Shaping a minibinder against SpoVG

Our target is SpoVG, a bacterial septation protein. The site we are looking at spreads across several strands, the loops that join them, and a helix. All the structures and binding effects here are computed predictions, and experiments might tell a different story.

Here is the target: MRPKAKKQQQNQERKEVSKMFEVSRIHRIEGNDTLKAFVDIKVADCVLIKGLRVMATKDDTLFVAMPSQKAEDGKYYPTVKPLSKEANQELQDAVLAAYNE

And here is our starting minibinder, 93 residues long: ENYEEKLFMFYEDEEDGIDRVVLIYRLKNGKFRVARYDYEGYELIKESEEILNLEEVKKVIEEIKKRVEESGFWYSNGYADTFEELIEEIEKQ

Co-folded model of the target and the binder:
Amino acid sequence: MRPKAKKQQQNQERKEVSKMFEVSRIHRIEGNDTLKAFVDIKVADCVLIKGLRVMATKDDTLFVAMPSQKAEDGKYYPTVKPLSKEANQELQDAVLAAYNE
Amino acid sequence: ENYEEKLFMFYEDEEDGIDRVVLIYRLKNGKFRVARYDYEGYELIKESEEILNLEEVKKVIEEIKKRVEESGFWYSNGYADTFEELIEEIEKQ
């Protein structure tokens, strides 16, 4: 068994025990090669964060971009940032698991 | 049949508003494909692809490691969860 099986087991364990991030809504987008969905999440059952984006590379690899706002200079800046690598990993895994359901 | 095995995906979000993705694949010929994508919002603004030997891909991995150690934020989706696991995996070839 290659590392892929280990990764899948880790994702299941995180989903089963993770109460920090819960997907509350997924709005899927059809006909866009890059932007696949907007996602809202609840954090610790206390805060709703809206507008996370499920994105796809040309290789169809998915990742989750943080909500962002367009600044006066015309660029987008994230408004949410996980405070650790472990938090970011858990957030990404939770959102992508829900998206792939 | 052409076979590519996705070993690792690096995603990082930096303060400049650019989402950066690096994908590393093992090829059947013992080399590696490294694909890079930069997004601003949901617009792809830069992309590149390189076919690298082992020593070259190790330099790419070290470059990424140094960058993300300062930022502290990255995500992976592949066979390896850490840079150490990734290095072990590519060296099996």
């Amino acid at each position: 068994m290659r590392p892929k099986a280990k990764k899948q087991q880790q994702n299941q364990e995180r989903k089963e025990v993770s109460k920090m991030f819960e997907v509350s809504r997924i709005h899927r987008i059809e006909g866009n090669d890059t932007l696949k969905a907007f996602v809202d999440i609840k954090v610790a059952d206390c805060v709703l964060i809206k507008g996370l984006r499920v994105m796809a590379t040309k290789d169809d690899t998915l990742f989750v971009a943080m909500p962002s706002q367009k600044a006066e200079d015309g660029k987008y800046y994230p408004t949410v940032k996980p405070l650790s690598k472990e938090a970011n990993q858990e957030l990404q895994d939770a959102v992508l698991a829900a998206y792939n359901e | 049949e052409n076979y590519e095995e996705k070993l690792f995906m690096f995603y990082e979000d930096e303060e400049d508003g650019i989402d950066r993705v690096v994908l590393i694949y093992r090829l059947k010929n013992g080399k590696f494909r490294v694909a890079r994508y930069d997004y601003e919002g949901y617009e792809l603004i830069k992309e590149s692809e390189e076919i690298l030997n082992l020593e070259e891909v190790k330099k790419v991995i070290e470059e990424i490691k140094k960058r993300v150690e300062e930022s502290g934020f990255w995500y992976s989706n592949g066979y390896a969860d850490t840079f150490e696991e990734l290095i072990e995996e590519i060296e099996k070839q």

At the outset, binder residues M9, Y11, V21 and Y39 gather around the target's F63, while binder Y25, R33 and Y37 offer polar partners to the target's D59. Binder F73, W74 and Y75 lie along the target's helix and the loop leading into it. Each variant is built on the best design so far, which we call the baseline, and is compared with it. Mutations are always in the binder.

We begin with Y42I and Y75F, which in terms of predicted binding leave the binder on par with the baseline. In a binder loop, isoleucine 42 keeps the contact with target L35 but loses M55. On the fifth strand, Y75 rests against target Q89 and Q92 and hydrogen bonds to D93, whereas phenylalanine, lacking the hydroxyl, only grazes N88. The contacts don't explain why these losses are tolerated. We keep the starting design.

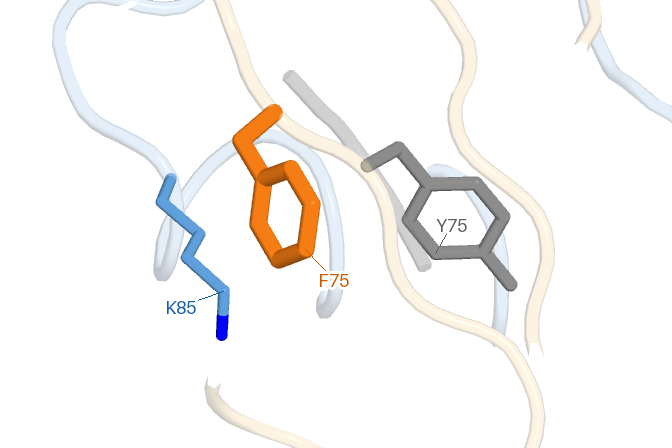
Y75F near target K85, with the old binder laid onto the new pose, the old side chain gray, the new one orange and the target blue. In every panel, a dashed line is a polar contact in that particular model; the description keeps to bonds found in a majority of the models.

It seems from the modelling that L23Y, F73Y and E89R, placed in the baseline, are unfavorable to binding. Binder L23 normally sits against target T57, D59 and T61, binder F73 meets target K81 and S84, and binder E89 has no steady partner. A tyrosine might crowd position 23, but this variant cannot be placed reliably on the target, so that remains a guess.

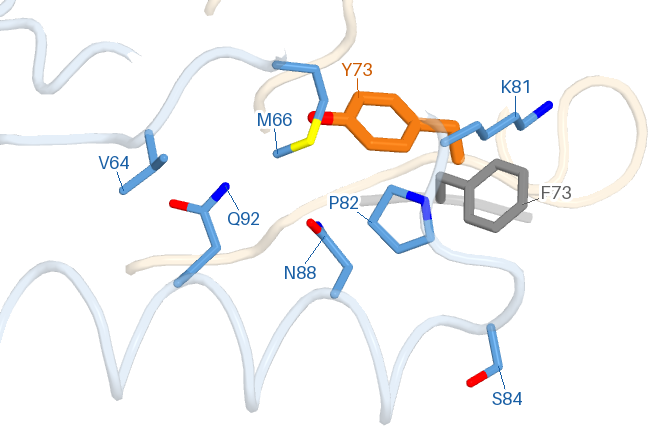
F73Y among target residues including K81, P82, S84 and N88.

Next we evaluate M9A with L23K, a pair that hurts predicted binding. Both positions lie on binder strands and touch target T61, and the methionine also reaches target F63. Again there is no trustworthy pose. Shortening one greasy side chain and putting a charge on the other plausibly weakens the packing here.

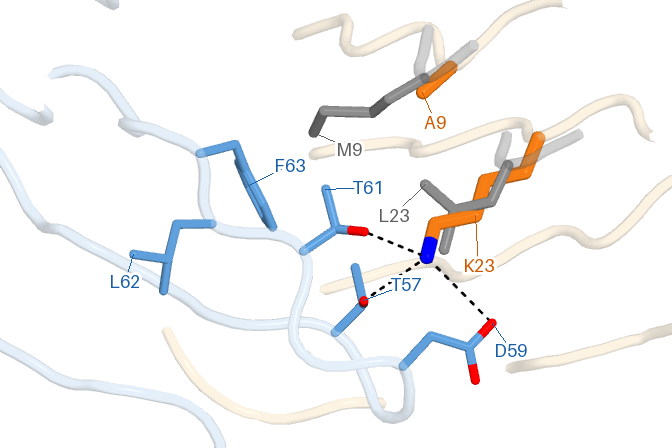
M9A and L23K beside target T57, D59, T61 and F63.

Introducing E40Q and F73Y is expected to raise binding greatly. On the third strand, E40 only brushes target K75, but the neutral glutamine settles against K75 and Y76 and hydrogen bonds to the Y76 backbone. In its loop, binder Y73 keeps target K81 and trades S84 for P82 and N88, while the backbone of neighboring binder W74 gains a hydrogen bond to target N88. These gains apparently outweigh some lost packing on target P78 and D59, though we cannot divide the credit. Both mutations enter the baseline.

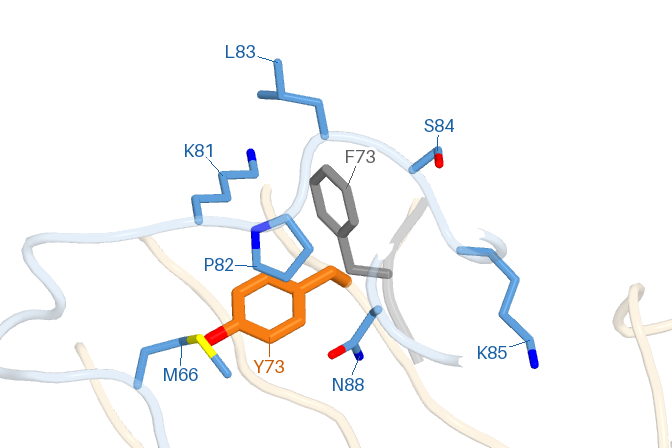
F73Y with target M66, the stretch from K81 to K85, and N88.

In terms of modelled binding, Y11Q, E62D, E70K and W74Y make the binder superior to that baseline. By now Y11, on the first strand, has no steady contact. Glutamine there lies against target F63 and hydrogen bonds to both Q92 and the V64 backbone, which suits an amide able to donate and accept. Binder Y74 preserves the tryptophan's contacts with target K85 and N88, and binder helix positions 62 and 70 stay unengaged. Q11 is the likeliest contributor, although it is not tested alone. We carry all four forward.

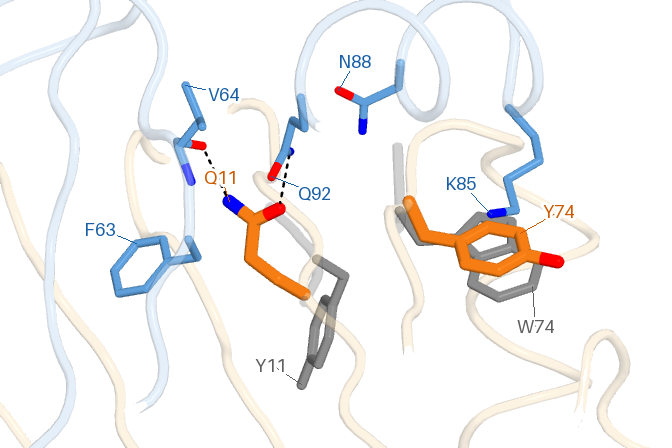
Y11Q and W74Y with target F63, V64, K85, N88 and Q92.

Now take D19F, Q40S, I64L and Y73F, which together appear unfavorable to predicted binding. Serine 40 seems too short to do the glutamine's job, as it hardly reaches target K75 and Y76 and loses the hydrogen bond. Binder position 19 moves from target F63 to A65, and binder L64 makes no lasting contact. Binder F73 actually touches more of the target than the tyrosine does, so broader contact at one position is no guarantee of a better design.

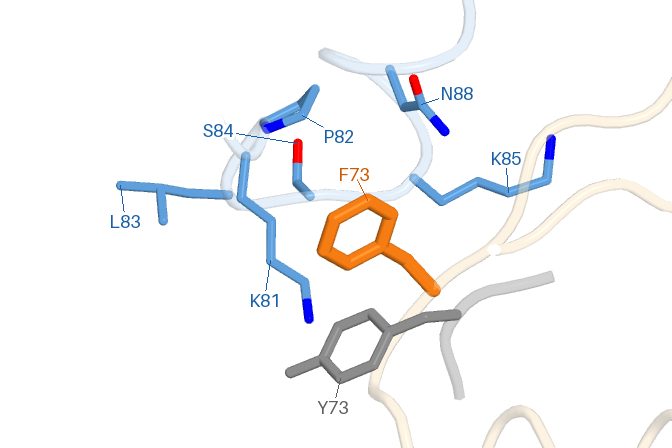
Y73F alongside target K81 through K85 and N88.

We then evaluate Y37V, Q40M and Y75I, which hurt computed binding badly. Each removes a hydrogen-bonding side chain: binder Y37 bonds to target D59, binder Q40 to the target's Y76 backbone, and binder Y75 to target D93. The hydrophobic replacements cannot supply those bonds, which may be the trouble, but no dependable pose emerges for us to check.

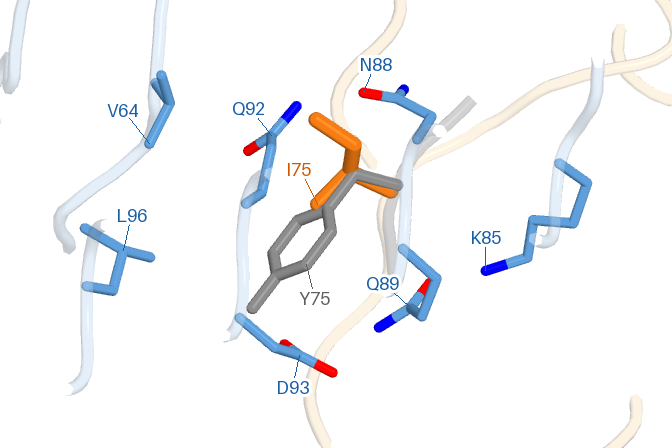
Y75I, with the variant laid onto the earlier design's pose, near target Q89, Q92, D93 and L96.

Introducing Y37R and Y75T is predicted to lower binding sharply. On the third strand, arginine 37 forms a salt bridge with target D59 but gives up the ring's packing on T57 and D59. Threonine 75 hydrogen bonds to target N88 and still touches Q92, yet loses Q89 and D93. The hydrogen bonds from binder K6, Y25 and Q40 also disappear. New polar contacts seem a poor exchange for what the two tyrosines provide.

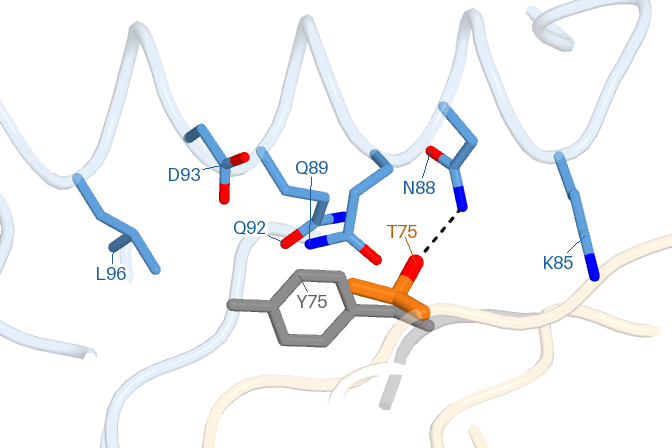
Y75T with target N88, Q89, Q92 and D93.

As for D16Q with Y74D, the predictions make this binder far inferior to the baseline. Binder loop position 16 only skims the target either way. Aspartate 74 still touches target K85, but forms no salt bridge, and the backbone hydrogen bond to target N88 is gone. Binder M9 also loses target T61, and binder D19 loses F63. Perhaps a ring at 74, whether tyrosine or tryptophan, helps seat this loop.

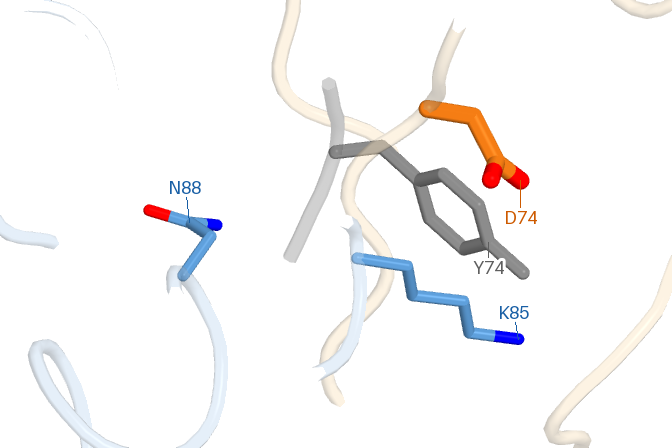
Y74D next to target K85 and N88.

It seems that Q40E, Y73M and Y74W, placed in the baseline, are strongly unfavorable to modelled binding. Glutamate 40 keeps the bond to the target's Y76 backbone but leaves K75. Methionine 73 meets target K81, P82 and N88, and tryptophan 74 keeps the tyrosine's contacts. Elsewhere, some packing on target F63, D59 and T34 fades, while contacts with M66 and K81 appear. These mixed changes don't readily account for so large a drop.

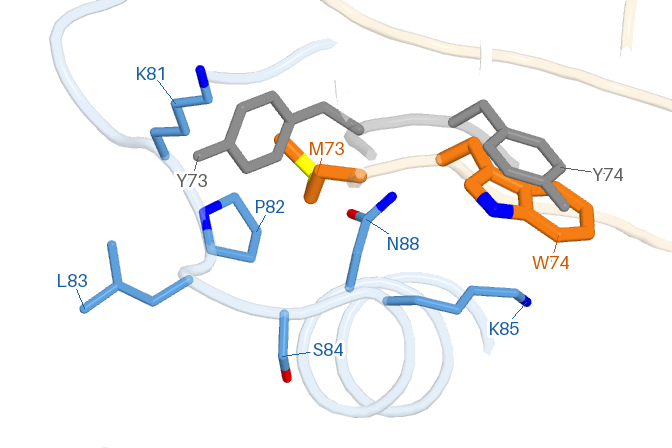
Y73M and Y74W along target K81 through K85 and N88.

We turn to Q11F, Q40E, K70E and Y74W, which hurt predicted binding severely. Phenylalanine 11 still lies on target F63 but cannot make the glutamine's bonds to V64 and Q92. This time glutamate 40 keeps target K75 and loses Y76, and binder position 74 loses its backbone bond to target N88. Binder position 70 remains out of contact. The likely cost is hydrogen bonding lost across the interface.

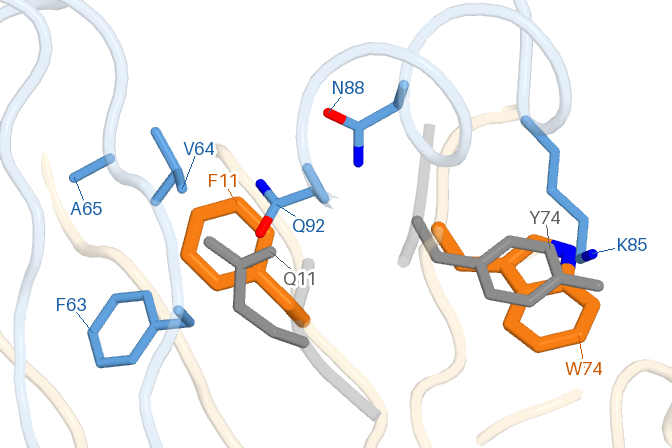
Q11F and Y74W with target F63, V64, K85, N88 and Q92.

Introducing Q11F, Y73Q, Y74W and Y75F will, by the computation, lower binding a great deal. Binder positions 11 and 74 again lose their hydrogen bonds, and glutamine 73 scarcely reaches target K81 and P82. Phenylalanine 75 stays on the target's helix, against N88, Q89 and Q92, but has no hydroxyl for D93. Since Y75F was tolerated alongside Y42I earlier, we should be wary of blaming it alone.

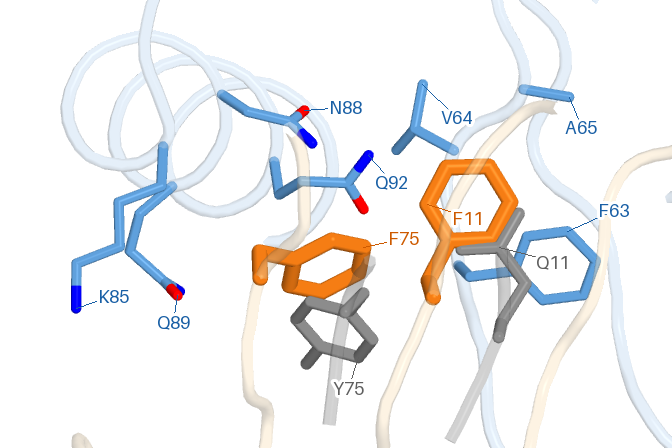
Y75F and Q11F near target F63, V64, N88, Q89 and Q92.

In terms of expected binding, Y75S and S76M leave the binder far behind the baseline. Serine 75 retains target Q89 but loses Q92 and D93. Methionine 76 keeps the backbone bond to target Q89 while giving up the serine's hydrogen bond to K85. Both changes probably loosen the fifth strand's hold on the target's helix.

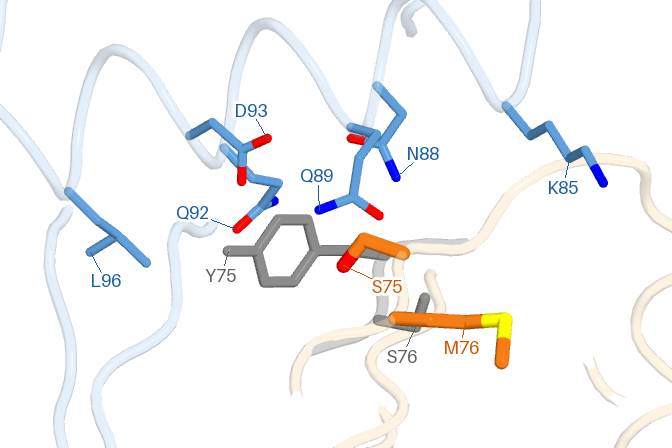
Y75S and S76M facing target K85, Q89, Q92 and D93.

Placed in the baseline, Y25S, V68L, Y73E and Y75F look highly unfavorable to computed binding. On the second strand, serine 25 no longer reaches target D59, and binder position 68 has no steady contact before or after. Glutamate 73 forms a salt bridge with target K81, but the whole binder shifts, and phenylalanine 75 ends up on target K85. Weakening the grip on both D59 and the target's helix may be what lets it slide.

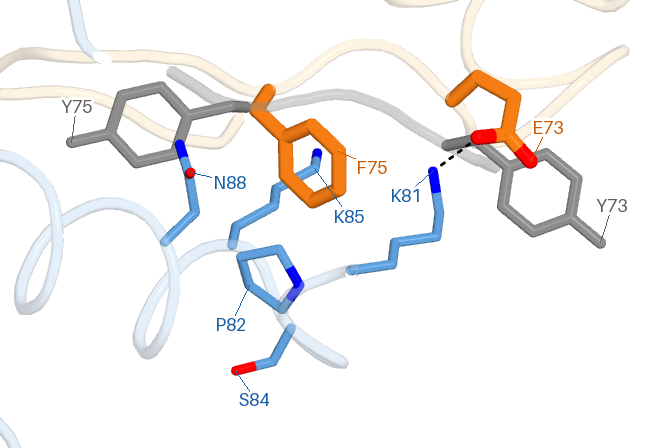
Y75F and Y73E, with the old binder laid onto the new pose, near target K81, K85 and N88.

Next we evaluate E12L, D13Q and N77K, which help predicted binding. On the first strand, D13 only grazes target M66 and P78, while the longer, uncharged glutamine rests against both, plausibly a better match for those nonpolar residues. Binder positions 12 and 77 have no steady contact in either form. All three mutations also make the binder less negative, so we cannot assign the gain to Q13 alone. This variant becomes the baseline.

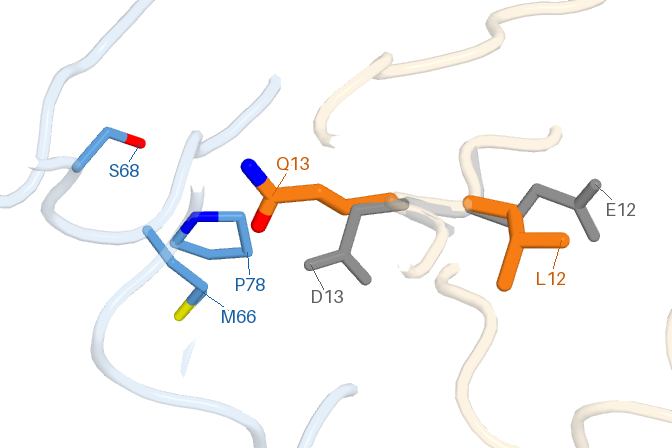
D13Q and E12L with target M66, S68 and P78.

Introducing E15Y, Y37D and L44Y is expected to lower binding steeply. Tyrosine 15 touches target K81 but forfeits the glutamate's salt bridge, and tyrosine 44 meets target K58 just as leucine does. Aspartate 37 barely reaches target T57 and K58 and loses the hydrogen bond to D59. A short acid is presumably ill suited to a spot beside the target's own aspartate.

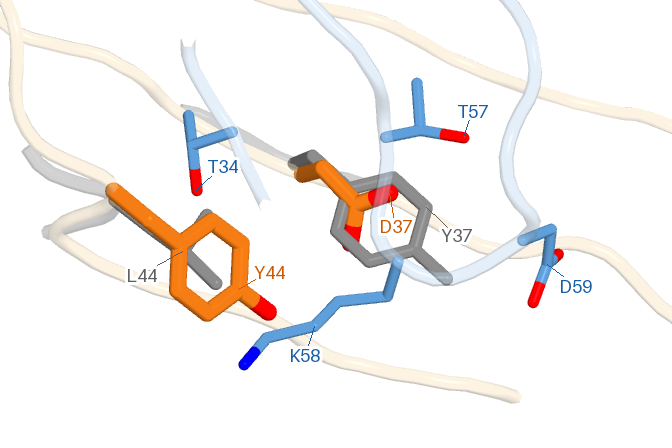
Y37D and L44Y beside target T34, T57, K58 and D59.

Our best design therefore carries Y11Q, E12L, D13Q, E40Q, E62D, E70K, F73Y, W74Y and N77K. It is predicted to bind far better than the start, and its interface is modelled with confidence.

Here is its sequence: ENYEEKLFMFQLQEEDGIDRVVLIYRLKNGKFRVARYDYQGYELIKESEEILNLEEVKKVIDEIKKRVEKSGYYYSKGYADTFEELIEEIEKQ

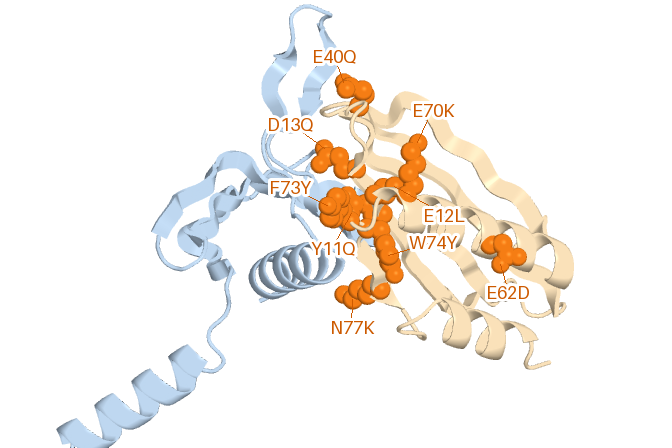
The whole final complex, with the target pale blue, the binder pale orange and the side chains that differ from the start as orange spheres.

So what does SpoVG want from a binder? The predictions favor packing around target F63, supplied by binder M9, V21 and Y39, with glutamines at three binder positions: 11 to bond with target V64 and Q92, 40 to bond with the target's Y76 backbone, and 13 to rest on target M66 and P78. Around target D59 they favor binder tyrosines 25 and 37, supported by R33 and L23. Along the target's stretch from K81 to L96, they favor tyrosines at binder positions 73, 74 and 75, followed by a hydrogen-bonding serine at 76.

They disfavor variants that shrink these aromatic residues or swap them for charges, replace the glutamine at 11 or 40, or disturb the nonpolar pair at 9 and 23. Because the mutations come in groups, each preference is an inference. The recurring theme is a side chain that can pack and hydrogen bond at once.